# Substitutions in a minibinder against an ArsR family regulator

The target is an ArsR family transcriptional regulator from Enterobacterales.

Target sequence: MTHGVHAKVSTPVHLRKARTCYDHLAGEVAVKIYDSLCQQQWITENGSMITLSGIQYFHEMGIDVPSKHSRKICCACLDWSERRFHLGGYVGAALFSLYESKGWLTRHLGYREVTITEKGYAAFKTHFHI

Starting binder sequence: HNKIYYMDKDKVTVETIKKFVVDFLIKELGFTEEELGEAEILYANLDGEQSQVEYDWKDVFVNAEITEDYIDFDILYYKDGKNKYKYIRALL

The two are predicted to dock like this:
Amino acid sequence: MTHGVHAKVSTPVHLRKARTCYDHLAGEVAVKIYDSLCQQQWITENGSMITLSGIQYFHEMGIDVPSKHSRKICCACLDWSERRFHLGGYVGAALFSLYESKGWLTRHLGYREVTITEKGYAAFKTHFHI
Amino acid sequence: HNKIYYMDKDKVTVETIKKFVVDFLIKELGFTEEELGEAEILYANLDGEQSQVEYDWKDVFVNAEITEDYIDFDILYYKDGKNKYKYIRALL
């Protein structure tokens, strides 16, 4: 949602739904996933830590959460379009790679836009209740 | 993207990123300094692996995502009666 002072400046629809942010997912879908992770208590409210339940769940999805890493394990990243947080860090990147490898989304070389597939929408509903 | 942009890695600050963006807006997108006016900083975090700064001009919003090796810019702007979007990358 755009801010009122600049009503004429708005995020294109496809970019708003899903896009890249460095090496993790951003956009409406990513914010909903982040909120679901918090609500299910798989990550902490500030997005800085993964809970024991979260570690077990990510492992079941095929993501091994390391006990130590040079990169932050997870972090809350401000979504510039949604004005809410999406998940960054090691787990944010691992989830994005997993979504792509499972065919839940496709990236477009040289573009920020990400297309969520029909398979992806179904998977996100199953895993994240969104 | 065929154009390659560069910025000095040792001088990455809110102000130097802003100057780069203003230069781009004027030279590449045809804005004037008068049209742009002063930017408001809506968000700034330069402490970490995935640093981010947001700039807000009258008809232009810019998100900058800073990494060790590059800065990605999302530029939303209103010009010629249309909302437009431009993505660029500057190498550090």

Structures and outcomes are computed, not measured: changes in binding reflect how a structure prediction model scores each variant's interface.

## Y85E

The starting design serves as the reference. Binder Tyr85, on strand 6, rests against target Pro12 and Leu15 and becomes glutamate. The variant ranks far worse, and the model cannot place it confidently on the target. A charged carboxylate is probably a poor replacement for an aromatic ring on this nonpolar patch. Tyr85 stays.

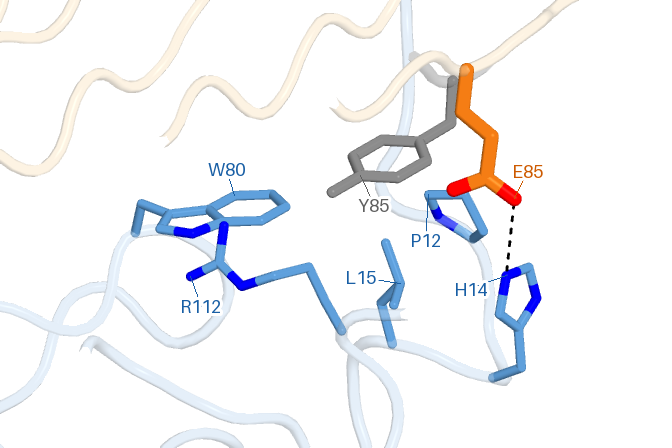
Y85E near target Pro12, Leu15 and Trp80, with the old side chain in gray, the new one in orange and target residues in blue. These views use one predicted model apiece and draw its polar contacts as dashes; the discussion ignores those that don't recur across predictions.

## Q52M and D72E

Binder Gln52, on strand 3, hydrogen-bonds to the backbone of target Leu78, while Asp72, on strand 5, only grazes target Arg112. With methionine and glutamate in their places, predicted affinity falls, and neither is kept.

Met52 lies against target Leu78 without the hydrogen bond. Glu72 forms a salt bridge with target Arg112 and bonds to the backbone of target Tyr22. The binder's loop also changes partners: Glu49 leaves target Arg71 for Lys72, and Gln50 trades its packing with target Tyr22 for contacts with Cys77 and Leu78. The losses may outweigh the gains, though either substitution could be responsible.

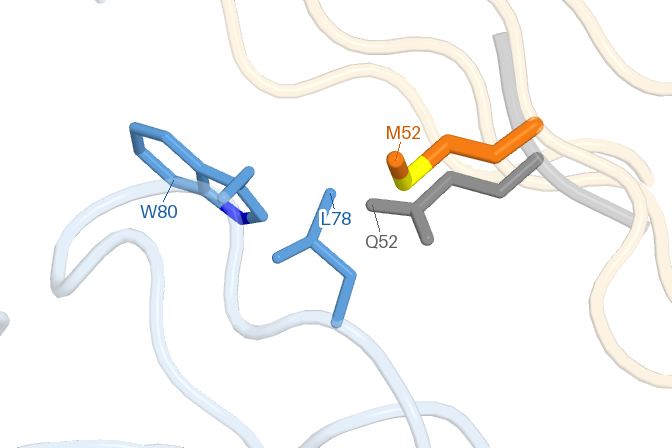
Q52M beside target Leu78 and Trp80.

## E49Y and S51V

Binder Glu49, a loop residue that lies along target Arg71 and pairs with its charge, becomes tyrosine. Ser51, on strand 3, has no stable target contact and becomes valine. This variant is superior by the score and becomes the reference.

Tyr49 still lies along target Arg71, with a hydrogen bond replacing the salt bridge, while Val51 finds no lasting partner. An aromatic ring can offer arginine a broad surface, and valine generally favors strands, so either could contribute.

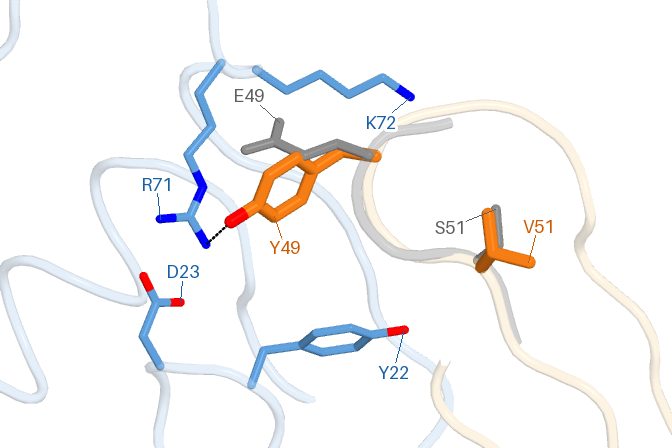
E49Y and S51V with target Tyr22, Arg71 and Lys72.

## D56S, D74I and Y85F

Binder Asp56, on strand 3, brushes target His3 and His6. Asp74, on strand 5, sits against target Trp80, hydrogen-bonds to it and forms a salt bridge with target Arg112. Tyr85 covers target Pro12, Leu15 and Trp80. Predicted affinity falls sharply when they become serine, isoleucine and phenylalanine, so the reference stands.

No reliable binding arrangement emerges. Isoleucine cannot supply the polar bonds of Asp74, which is a plausible cause, but the lost tyrosine hydroxyl or D56S may also matter.

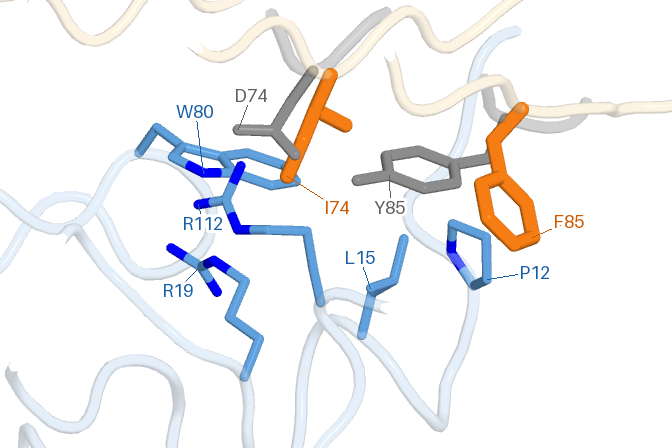
Y85F and D74I among target Pro12, Leu15, Trp80 and Arg112.

## Q50M

In the reference, binder loop residue Gln50 hydrogen-bonds to target His24 and the backbone of target Gly89. With methionine here the design ranks better, and Q50M is carried forward.

Met50 gives up those bonds and settles against target Tyr22. Nearby, the backbone of binder Leu46 bonds to target Lys72, binder Asp47 forms a salt bridge with target Arg71, and binder Tyr49 bonds to target Ser70. The flexible, nonpolar side chain probably suits the Tyr22 ring and lets the surrounding loop seat more closely.

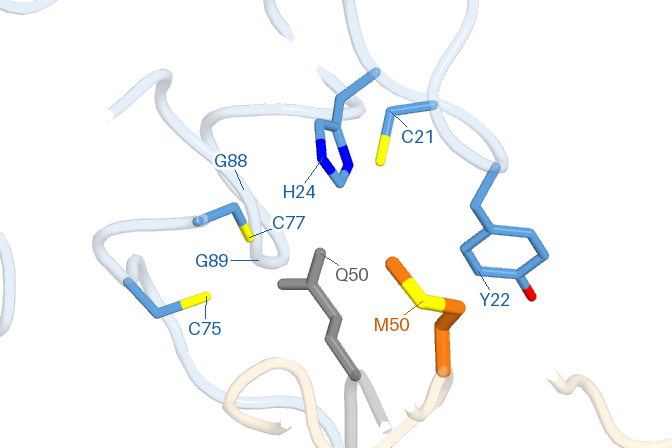
Q50M near target Tyr22, His24 and Gly89.

## L42E, D59M and F61I

Binder Leu42, on strand 2, has only glancing contact with target Arg83, as does loop residue Asp59 with target Lys8 and Val9. Phe61, on strand 4, presses against target Val5 and Trp80. Changing them to glutamate, methionine and isoleucine gives a variant that is far inferior by the score and is set aside.

Its position on the target is uncertain. Removing the aromatic ring beside target Trp80 could be costly, although the effect of F61I cannot be separated from the others.

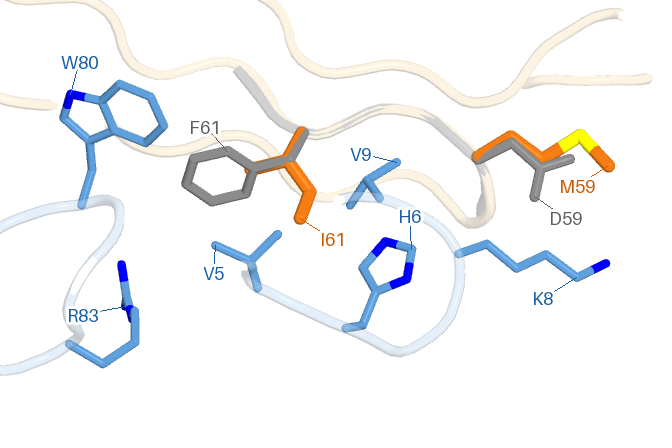
F61I and D59M, overlaid on the earlier design's pose, with target Val5, Lys8, Val9 and Trp80.

## Y49W, D56V and L76M

Binder Tyr49 contacts target Tyr22 and Arg71 and bonds to Ser70, while binder Asp56 now hydrogen-bonds to target His6. Leu76, on strand 5, nestles among target Val9, Ser10, Thr11 and Trp80. With tryptophan, valine and methionine at these positions, predicted affinity is essentially unchanged, and the reference is retained.

Trp49 leans on target Ser70 and Arg71, Val56 skims target His6, and Met76 keeps target Val9 and Trp80. Binder Met50 gains target Cys21, but the bond from binder Leu46 to target Lys72 and the salt bridge from binder Asp47 to target Arg71 disappear. Positions 49 and 76 may tolerate similar side chains, or opposing effects may cancel.

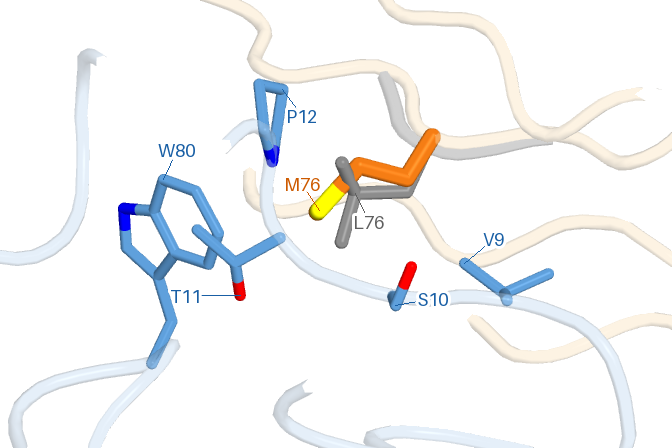
L76M among target Val9, Ser10, Thr11 and Trp80.

## L46R, D59F and L76R

Arginine replaces both binder Leu46, whose strand 2 backbone bonds to target Lys72, and binder Leu76, which sits between target Trp80 and the Val9 to Thr11 loop. Asp59, at the fringe of target Lys8 and Val9, becomes phenylalanine. The combination ranks far worse and is dropped.

The model finds no convincing complex. A long, charged side chain at position 76 likely fits poorly against target Val9 and Trp80, though the other substitutions may share the blame.

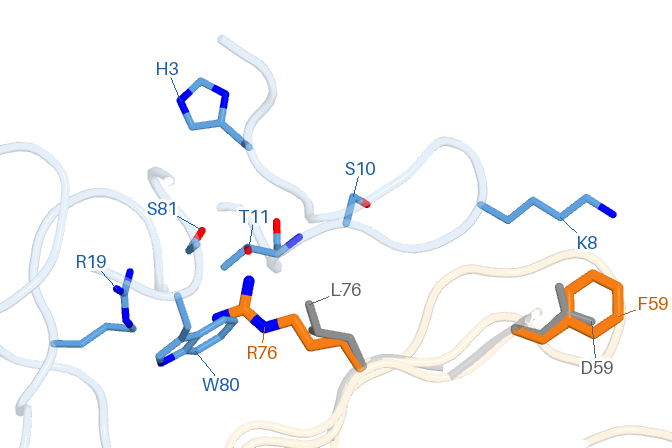
L76R and D59F, overlaid on the earlier design's pose, near target Lys8, Ser10, Thr11 and Trp80.

## L46F, D47E and M50E

Binder Leu46 and its loop neighbor Asp47 both bond through their backbones to target Lys72. Asp47 also pairs with target Arg71 and bonds to the backbone of target Gly89, while Met50 rests on target Tyr22. They become phenylalanine, glutamate and glutamate. By the score, the result is far inferior, and nothing is kept.

Phe46 and Glu47 lose steady contact with the target. Glu50 takes over the bonds to target Arg71 and Gly89 and lies against target Tyr22 and His24. Contacts shift elsewhere too: target Tyr22 loses binder Tyr49 and its hydrogen bond with binder Glu65, but gains one with binder Val51. The relocated salt bridge apparently cannot make up for the anchoring lost at positions 46 and 47.

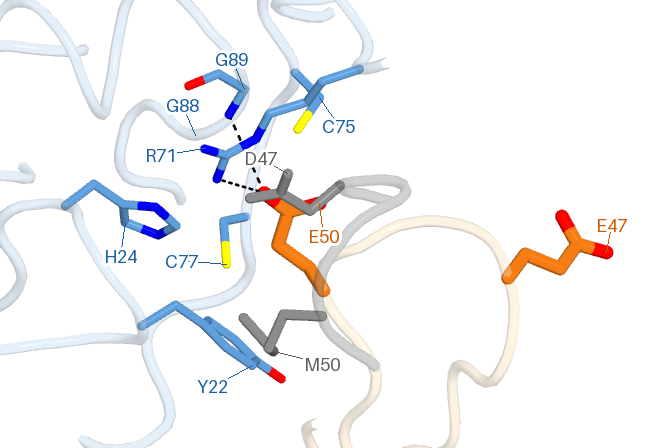
M50E and D47E with target Tyr22, His24, Arg71 and Gly89.

## K58S and E65D

Binder loop residue Lys58, which scarcely reaches target His6, becomes serine. Glu65, on strand 4, becomes aspartate; in the reference it touches target Cys21, bonds to the backbone of target Tyr22 and pairs with target Arg112. Predicted affinity falls, leaving the reference in place.

Asp65 retains only faint contact with target Cys21 and Arg112. The Ser58 backbone bonds to target His6 and binder Asp59 pairs with target Lys8, but binder Leu46, Asp47 and Tyr49 lose polar contacts. Aspartate keeps the charge yet is probably too short for this site, although K58S may contribute.

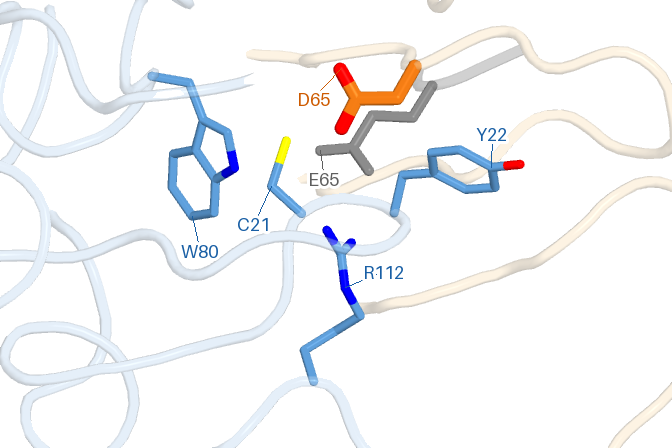
E65D beside target Cys21, Tyr22 and Arg112.

## D47F, D72W and D74W

Aromatic side chains replace three binder aspartates. Asp47 engages target Arg71, Lys72 and Gly89, Asp72 lies at the edge of target Arg112, and Asp74 bonds to target Trp80 and Arg112. The variant ranks far worse and is discarded.

It has no dependable placement on the target. Lost salt bridges to the arginines and added bulk on strand 5 are both reasonable explanations.

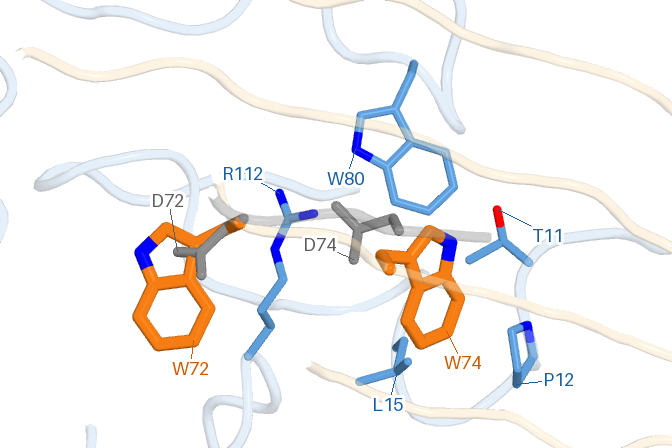
D74W and D72W near target Leu15, Trp80 and Arg112.

## Y43F

Binder Tyr43, on strand 2, has no persistent target contact in the reference, and phenylalanine removes only its hydroxyl. The two designs rank about level, so the reference is unchanged. Phe43 likewise makes no lasting contact, suggesting that the hydroxyl adds little.

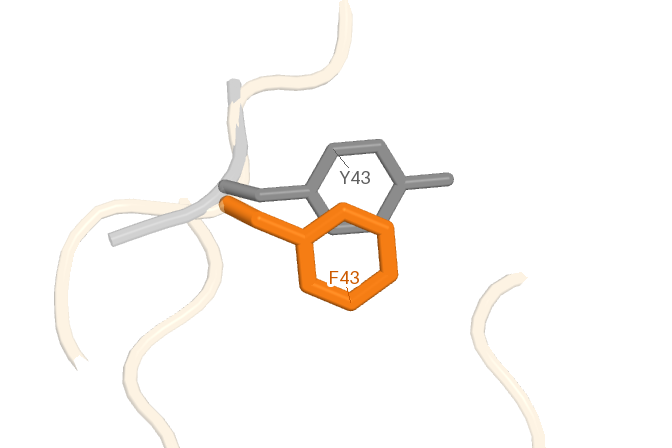
Y43F, with no target residue close enough to be drawn.

## M50G, K58N and D74E

Binder Met50, which contacts target Tyr22, becomes glycine, and Lys58, just within reach of target His6, becomes asparagine. Asp74, the partner of target Trp80 and Arg112, lengthens to glutamate. Predicted affinity falls steeply, and none of these is adopted.

The modelled complex is too uncertain to show new contacts. Glycine removes the methionine packing and may loosen the loop, while glutamate may carry its charge beyond the spot that aspartate fits.

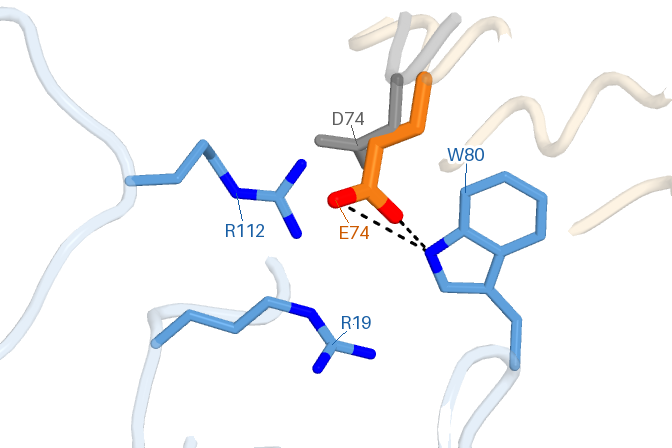
D74E with target Arg19, Trp80 and Arg112.

## Y43F, E68K and N83T

Binder Tyr43 and loop residue Glu68, neither in steady contact with the target, become phenylalanine and lysine. Asn83, on strand 6, touches target Val9 and becomes threonine. Predicted affinity rises, and all three substitutions enter the reference.

Thr83 contacts target Ser10 as well as Val9, and binder Asp47 adds packing against target Arg71. Phe43 and Lys68 have no stable target partners. Since Y43F alone makes little difference, the fit of threonine is a plausible source of the gain, but an indirect effect of the charge reversal at position 68 remains possible.

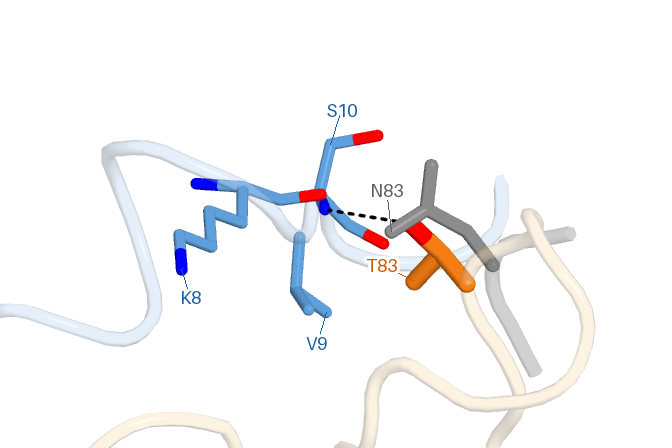
N83T beside target Lys8, Val9 and Ser10.

## E54A

Binder Glu54, on strand 3, forms a salt bridge with target Arg83. Trimming it to alanine makes the design far inferior by the score, so glutamate stays. Ala54 has no sustained target contact. With nothing else substituted, the result points to this charge pair as an important support of the predicted interface.

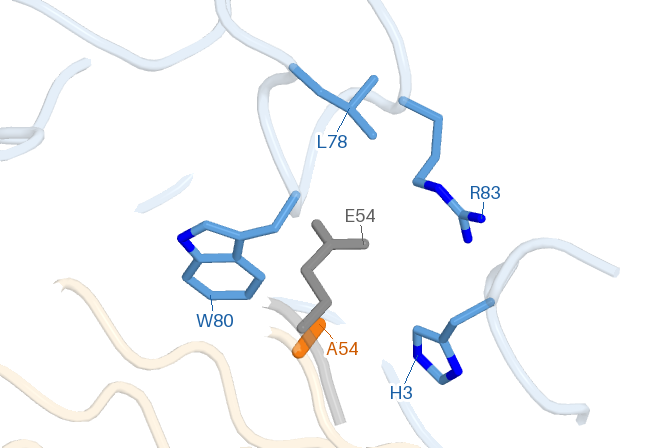
E54A near target Leu78, Trp80 and Arg83.

## D74E, Y85M and Y87F

Binder Asp74 bonds to target Trp80 and Arg112. On strand 6, Tyr85 covers target Pro12, Leu15 and Trp80, and Tyr87 lies against target Arg112. The variant with glutamate, methionine and phenylalanine here ranks far worse and is not kept.

The model cannot settle on how it binds. Every variant altering Asp74 or Tyr85 fares badly, which suggests that this region needs a close fit, although no Asp74 substitution is tested alone.

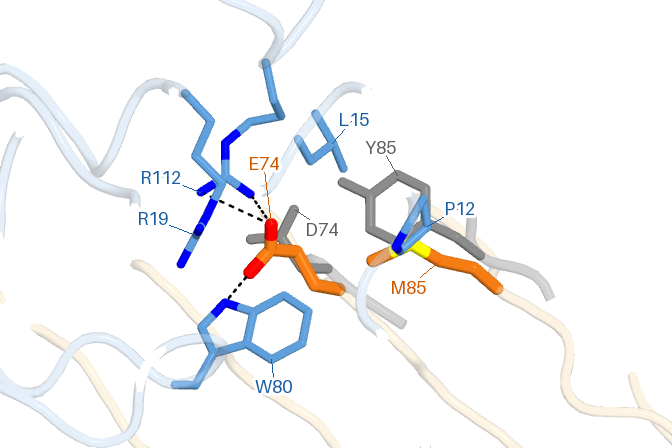
D74E and Y85M among target Pro12, Leu15, Trp80 and Arg112.

## The resulting design

The best design carries Y43F, E49Y, Q50M, S51V, E68K and N83T. It ranks far better than the start, and its interface is predicted with confidence.

Final binder sequence: HNKIYYMDKDKVTVETIKKFVVDFLIKELGFTEEELGEAEILFANLDGYMVQVEYDWKDVFVNAEITKDYIDFDILYYKDGKTKYKYIRALL

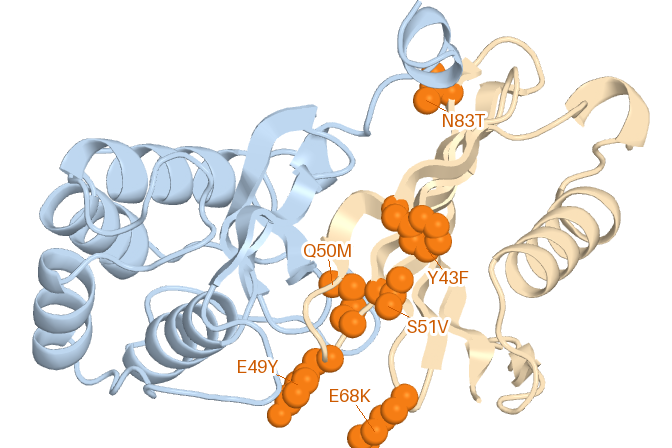
The whole final complex, with the target in pale blue, the binder in pale orange and side chains that differ from the start as orange spheres.

## What the target wants from a binder

The predictions favor acidic side chains facing the target's arginines. The clearest case is binder Glu54 with target Arg83. Evidence from combined substitutions also supports binder Asp47 at target Arg71, and binder Glu65 and Asp74 at target Arg112. Length seems to matter along with charge, since variants exchanging aspartate and glutamate at these positions all rank worse.

They also favor nonpolar or aromatic cover around target Trp80, supplied by binder Phe61, Leu76 and Tyr85, with Tyr85 extending over target Pro12 and Leu15. Methionine is preferred to glutamine at binder position 50, against target Tyr22. With less certainty, an aromatic residue at position 49 suits target Arg71, and threonine at position 83 suits target Val9 and Ser10.

The predictions argue most directly against removing the carboxylate at binder position 54 or introducing one at position 85. Combined variants also warn against arginine at 76, isoleucine at 61, glutamate or glycine at 50, and bulky nonpolar replacements for Asp47 or Asp74.